# Fitting a minibinder to a nuclear transport factor 2 family protein

A binder at this site has to cover greasy side chains while accommodating the amides, hydroxyls and charges scattered among them. The surface spans helices and strands of a nuclear transport factor 2 family protein from Sphingobacterium, and the sequence used may be a single domain of it.

Target sequence: MTTMNYSIAIIQAIHTFVNAADTRNTFVLAAVMHDAYQNIQDGFFEQKGIFIFSKTRYIELIETKRFGGSPRTIKIESIDERGNIAIAKVILESELLHFSSNITLVNENSEWKILYNVPSIRKKS

Starting minibinder, 64 residues: EIELSLGEDSLALARSLYRQILRSRKRNGQSKPTKEEKEKVKEFLQKNFGVRSSEDFDFIFSLD

The predicted pose of the binder on its target:
């Protein structure tokens, strides 16, 4: 029994976003990100507080090796597709970190792009 | 739990990603991908979409 109906392109966009960041392929990464992208996270390394990164800043953090570069497994818990907007709950795990992300995507010109990423990040025991 | 199936849509999705890359570069006033940049895209598509044959890559890169 099928309980959900959503575009496979949404799932692929999420995988592309994560895998491009994890391999520092900012060429591919920039293509899947909306120009108005915002990364909203609680904490940055050892610093506490809310950090908001634009698309340009997020890519810069990847390029300068402040972010990314570690393989993460991807577990998509849910996708709520509402026409040309989708909201996904995604669990990511690297060797050292656990990410519980809320990811917003938009479809423009038949292209699903990542607009928001709101991770809750914890160190693994 | 929602899984990505690399089934019969895999090649079409890979080509769509390349189209998306071309559109993004055009929007930013950038040239088409160089040979070296296409090799990086090729590696990404091999690993993440399972694209392997030269015929499939020719199909994808025909969007140039």
């Amino acid at each position: 029994m099928t309980t959900m109906n959503y575009s496979i392109a949404i799932i692929q966009a999420i995988h592309t976003f994560v895998n491009a960041a994890d391999t520092r392929n900012t060429f591919v990464l920039a293509a899947v990100m909306h120009d108005a992208y915002q990364n909203i996270q609680d904490g940055f390394f050892e610093q506490k507080g809310i950090f908001i990164f634009s698309k340009t800043r997020y890519i810069e953090l990847i390029e300068t090796k402040r972010f990314g570069g570690s393989p993460r497994t991807i577990k998509i818990e849910s996708i709520d597709e509402r026409g040309n907007i989708a909201i996904a709950k995604v669990i990511l795990e690297s060797e050292l970190l656990h990410f519980s992300s809320n990811i917003t995507l938009v479809n423009e010109n038949s292209e699903w792009k990542i607009l928001y990423n709101v991770p809750s990040i914890r160190k693994k025991s | 739990e929602i899984e990505l199936s690399l089934g019969e849509d895999s090649l079409a999705l890979a080509r769509s990603l390349y189209r998306q890359i071309l559109r993004s570069r055009k929007r930013n006033g950038q040239s088409k991908p160089t040979k070296e940049e296409k090799e990086k895209v090729k590696e990404f598509l091999q690993k993440n979409f399972g694209v392997r044959s030269s015929e499939d890559f020719d199909f994808i890169f025909s969007l140039d």

All structures and binding outcomes here are computed predictions, not laboratory measurements.

At the start, the binder's opening loop lays Ile2 along a target strand and Leu4 against a target helix. The binder's first helix runs past target Ile8, Ala31 and Glu111, while its second covers target Phe27 and Asn19. Each new design is made from, and compared with, the best so far, called the working design.

## 1. R23K

According to the structural model, R23K decreases binding. Lysine keeps the first helix's salt bridge to target Glu111, but binder Gln20 loses its hydrogen bond to the backbone of target Ala31. That loss may outweigh a new contact between binder Ile2 and target Met4.

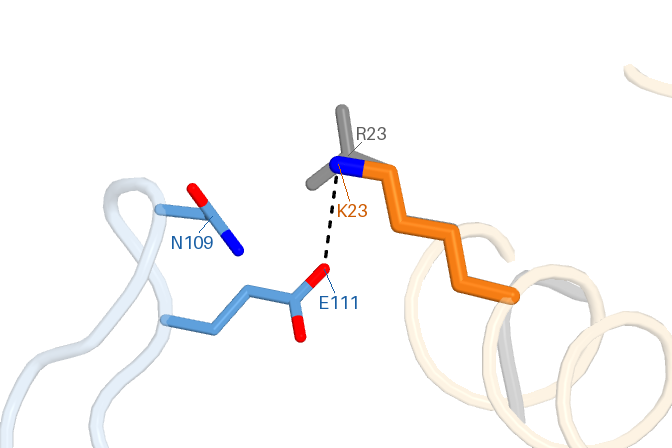
R23K beside target Asn109 and Glu111, with the old side chain gray, the new one orange and target residues blue. In every panel, a dashed line is a polar contact in that particular model; the text goes by what most predictions agree on, which may be fewer bonds.

## 2. L13W

With L13W, the complex is predicted to form less readily. In the first helix, leucine rests on target Ile8, whereas tryptophan reaches Gln12 and Thr16. Binder Leu4 and Leu17 lose their respective contacts with those two, suggesting that the large ring displaces its neighbors.

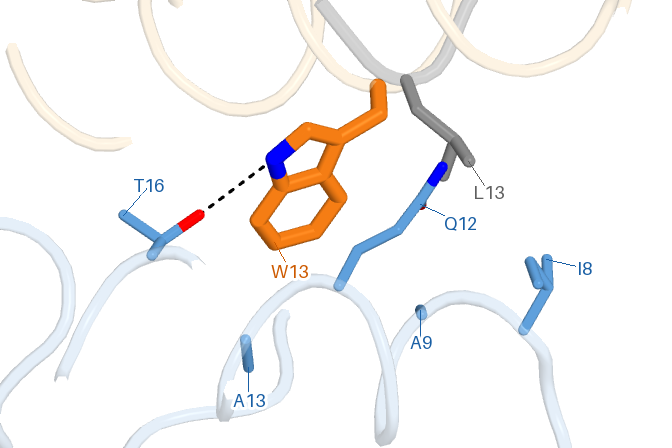
L13W near target Ile8, Gln12 and Thr16.

## 3. F44W

F44W greatly weakens predicted affinity. From the second helix, phenylalanine nestles among target Thr16, Asn19, Ala20 and Val28. With tryptophan the binder cannot be placed reliably, probably because the double ring is too large for that space.

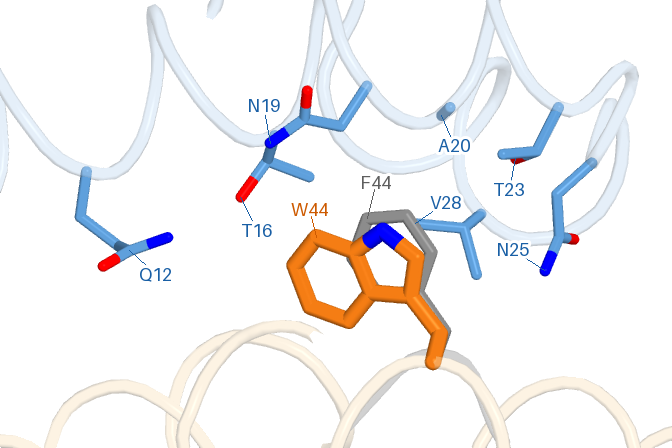
F44W laid onto the working design's pose, among target Thr16, Asn19, Ala20 and Val28.

## 4. Q20D and S24D

In the model, Q20D with S24D sharply decreases binding. Binder Gln20 normally hydrogen-bonds to the target backbone at Ala31 and Trp112, and binder Ser24 touches Ala31. The variant has no dependable pose. Two aspartates may repel target Glu111, though neither is tested alone.

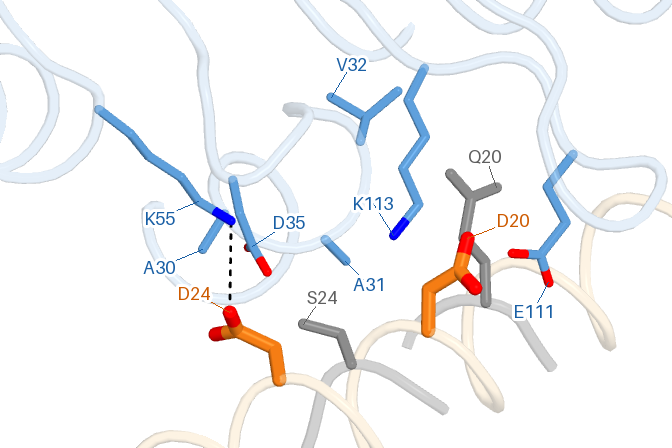
Q20D and S24D near target Ala31, Asp35 and Glu111.

## 5. F49Y

After F49Y, the complex is expected to form less readily. This second-helix ring still leans on target Gln12, and tyrosine adds hydrogen bonds to Gln12 and Thr16. They may not repay the cost of stripping water from the hydroxyl.

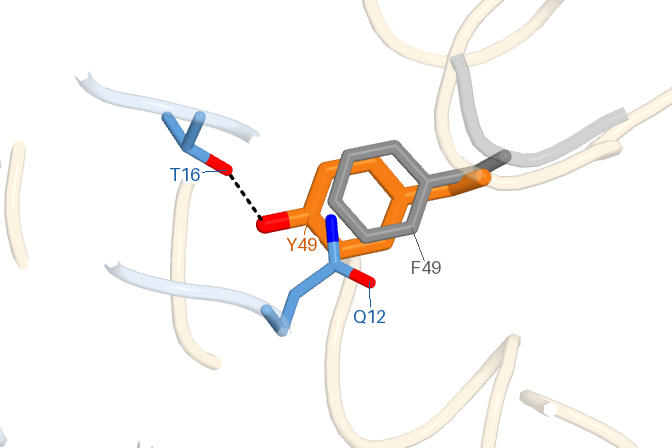
F49Y beside target Gln12 and Thr16.

## 6. I2N and L4M

Together, I2N and L4M weaken computed affinity. Binder Ile2 pairs its backbone with target Ile76 and contacts Ile11, Ser78 and Ile79, while binder Leu4 covers target Ile8, Ile11, Gln12 and His15. Neither replacement holds a lasting contact, suggesting that this greasy patch prefers branched hydrocarbons.

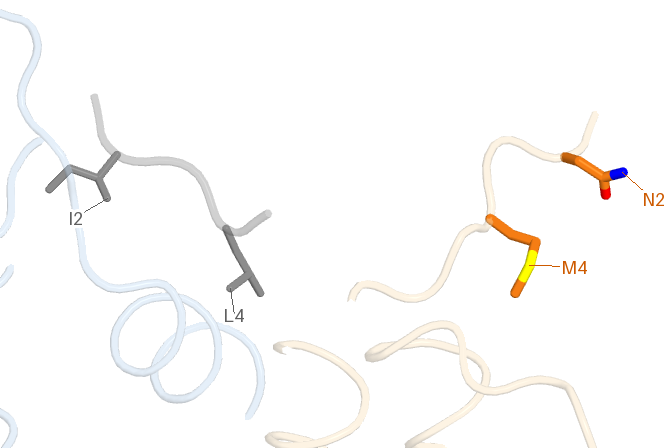
I2N and L4M, with the old binder laid onto the new pose and no target residue close enough to draw.

## 7. L13M and E37W

According to the model, L13M with E37W greatly decreases binding. The original residues touch target Ile8 and Phe27, respectively. No trustworthy arrangement emerges for the variant, so the loss cannot be traced to either replacement.

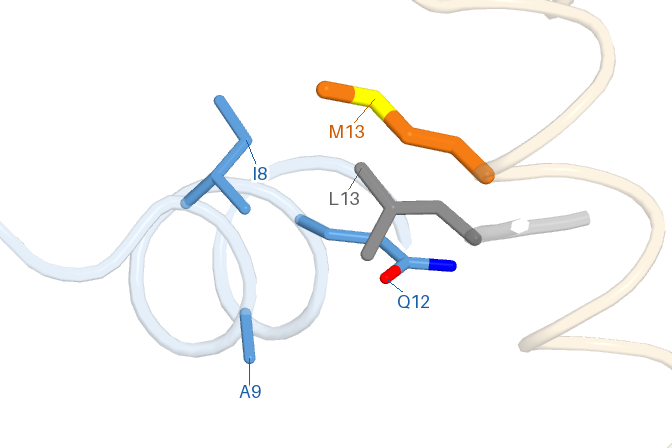
L13M near target Ile8, Ala9 and Gln12.

## 8. E3N and L17A

With E3N and L17A, the modelled complex forms far less readily. Binder Glu3 only grazes target Ile11, whereas binder Leu17 sits against target Thr16 and Val28. Alanine could leave a cavity there, but the paired change and an uncertain pose leave this open.

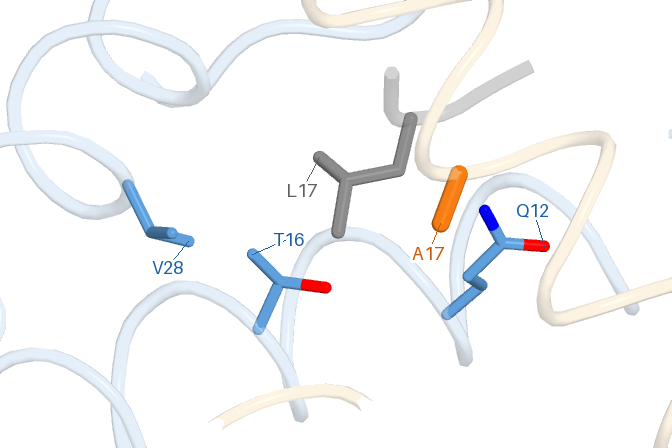
L17A facing target Gln12, Thr16 and Val28.

## 9. E37I

E37I severely weakens predicted affinity. Glutamate in the second helix lies against target Phe27, and with isoleucine no convincing complex appears. A side chain that branches next to the backbone may suit this helical spot poorly.

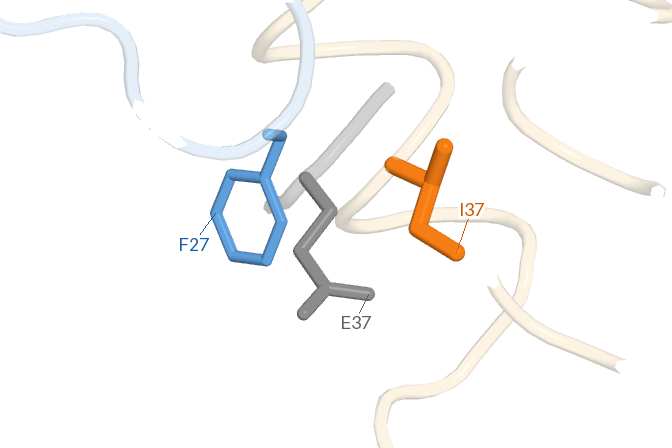
E37I beside target Phe27.

## 10. D9L

The model indicates that D9L greatly decreases binding. This first-helix aspartate merely brushes target Ile8, yet leucine leaves the binder's placement unresolved. The contacts do not explain the result.

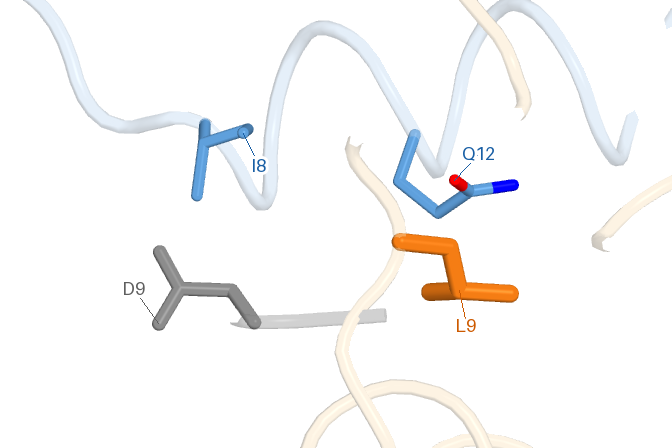
D9L laid onto the working design's pose, near target Ile8 and Gln12.

## 11. L17M

Upon L17M, the complex is predicted to form less readily. Methionine keeps leucine's contact with target Val28 but loses Thr16, and binder Gln20 loses its hydrogen bond to target Ala31. Leucine's branched tip probably fills this space better.

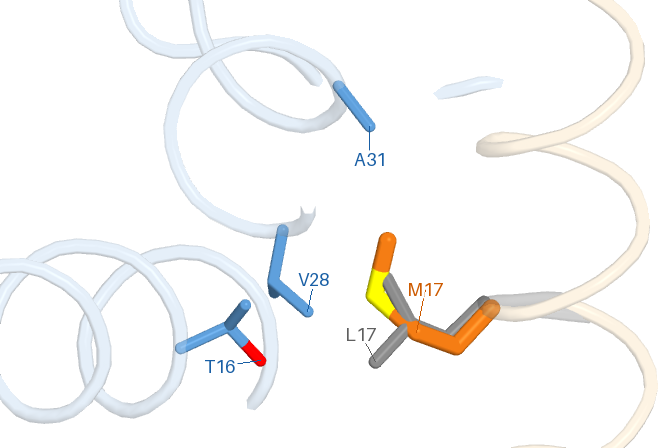
L17M among target Thr16, Val28 and Ala31.

## 12. E37Q

E37Q improves predicted affinity and is carried forward into the working design. Glutamine lies on target Phe27 as glutamate does, and may suit the ring better because it offers the same shape without the charge. Binder Lys40 gains a backbone hydrogen bond with target Asn25, and binder Arg27 a salt bridge with target Glu111, while binder Ser24 eases off target Ala31.

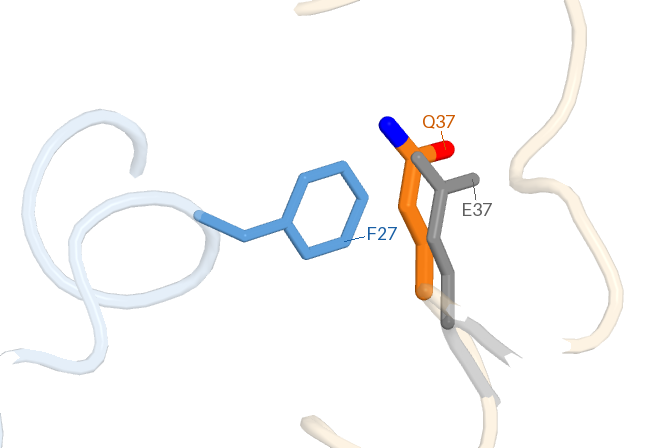
E37Q beside target Phe27.

## 13. Q37S and F44L

In the model, Q37S with F44L sharply decreases binding. Both shrink second-helix side chains, one facing target Phe27 and the other the patch around target Ala20 and Val28. Lost packing is a plausible cause, but there is no reliable pose to check.

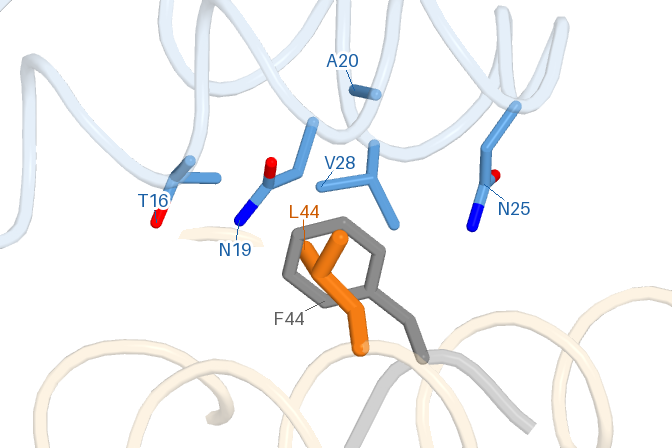
F44L among target Thr16, Asn19, Ala20 and Val28.

## 14. R25E and K40E

With R25E and K40E, the complex is expected to form far less readily. Binder Arg25 normally flanks target Phe27, and binder Lys40 hydrogen-bonds with target Asn25. The variant finds no clear placement, perhaps because reversing both charges disturbs these contacts or the binder's own fold.

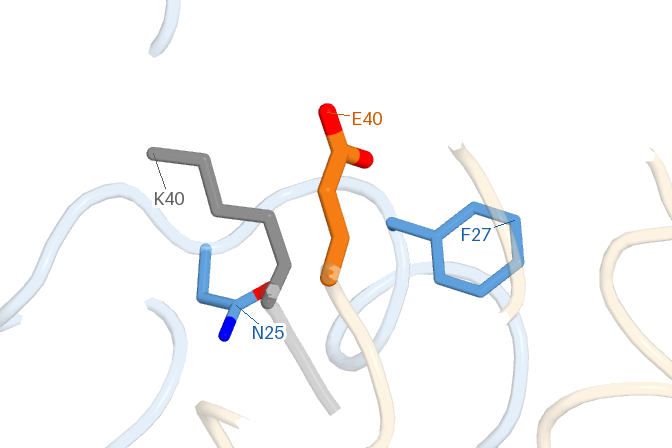
K40E laid onto the working design's pose, near target Asn25 and Phe27.

## 15. E1Q

E1Q leaves computed affinity about as it is, and is not kept. Either residue at the binder's tip rests on target Lys75, suggesting that the negative charge adds little here.

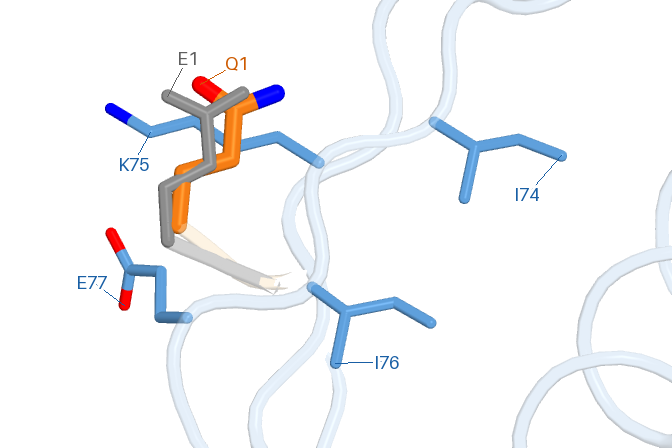
E1Q near target Lys75 and Glu77.

## 16. I2L and P33F

According to the model, I2L with P33F greatly decreases binding. Leucine keeps the backbone pairing with target Ile76 but loses Ile11. In the loop between the binder's helices, phenylalanine gives up proline's contact with target Phe27, and binder Ile21 also leaves that ring. Either replacement could be responsible.

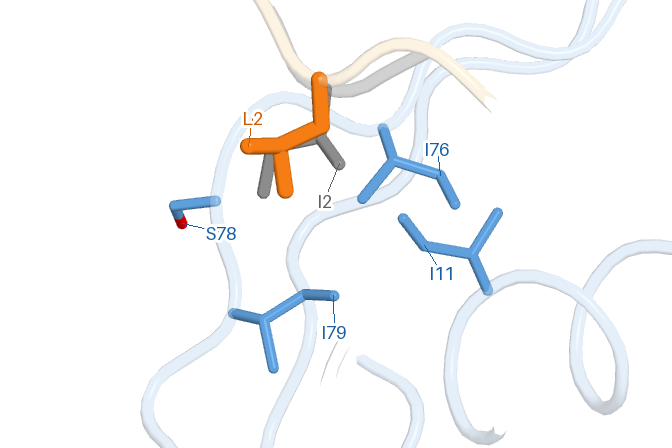
I2L among target Ile11, Ile76, Ser78 and Ile79.

## 17. L17V and F49L

After L17V and F49L, the modelled complex forms far less readily. Valine scarcely reaches target Thr16, and the new leucine loses phenylalanine's hold on target Gln12. New hydrogen bonds from binder Ser16, Gln20 and Ser24 apparently cannot offset the lost packing.

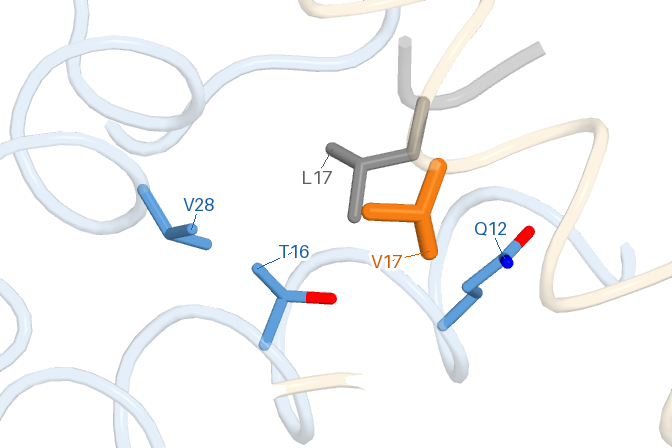
L17V facing target Gln12, Thr16 and Val28.

## 18. R23N and S24Y

Together, R23N and S24Y improve predicted affinity, and both are kept. Asparagine trades the salt bridge with target Glu111 for a hydrogen bond. Tyrosine covers target Ala30 and Ala31, where serine hardly reaches, and binder Gln20 regains its hydrogen bond to target Trp112. A broad ring plausibly suits these small alanines, but neither replacement is tested alone.

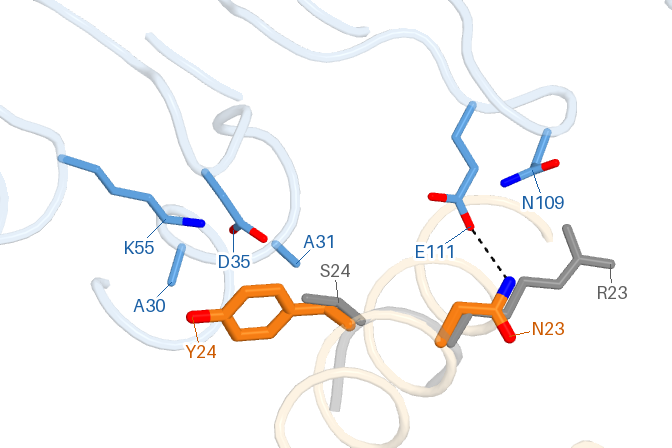
R23N and S24Y near target Ala30, Ala31 and Glu111.

## The resulting binder

The best design carries R23N, S24Y and E37Q. It is predicted to bind far better than the start, with a confidently modelled interface.

Final sequence: EIELSLGEDSLALARSLYRQILNYRKRNGQSKPTKEQKEKVKEFLQKNFGVRSSEDFDFIFSLD

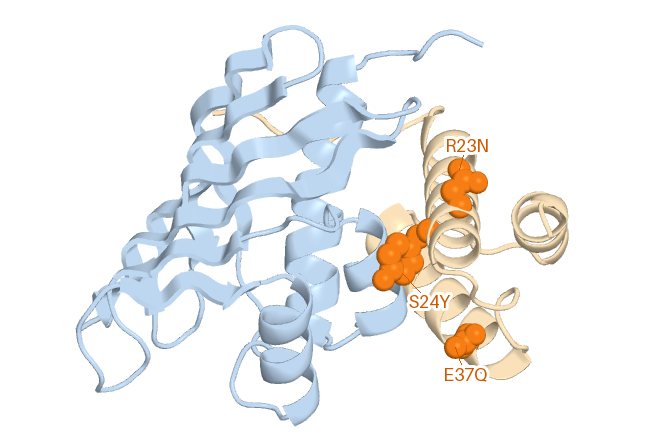
The final complex, with the target pale blue, the binder pale orange and side chains that differ from the start as orange spheres.

## What this target wants

The predictions favor closely fitted hydrophobic side chains: binder Phe44 among target Thr16, Asn19, Ala20 and Val28, binder Leu17 on target Thr16, and binder Phe49 on target Gln12. Branched residues at binder positions 2 and 4 appear to suit the target's isoleucine patch, though that evidence comes from paired replacements.

Around target Phe27, the favored binder residues are Ile21, Arg25, Pro33, Val41 and a neutral Gln37. Near target Ala31 and Glu111, they are hydrogen-bonding amides at 20 and 23 alongside an aromatic ring at 24.

The predictions argue against tryptophan at binder positions 13 or 44, methionine at 17, isoleucine at 37, tyrosine at 49 and leucine at 9. Designs that shrink the central hydrophobic residues or add pairs of acidic ones also fare poorly, and extra hydrogen bonds do not reliably improve predicted binding.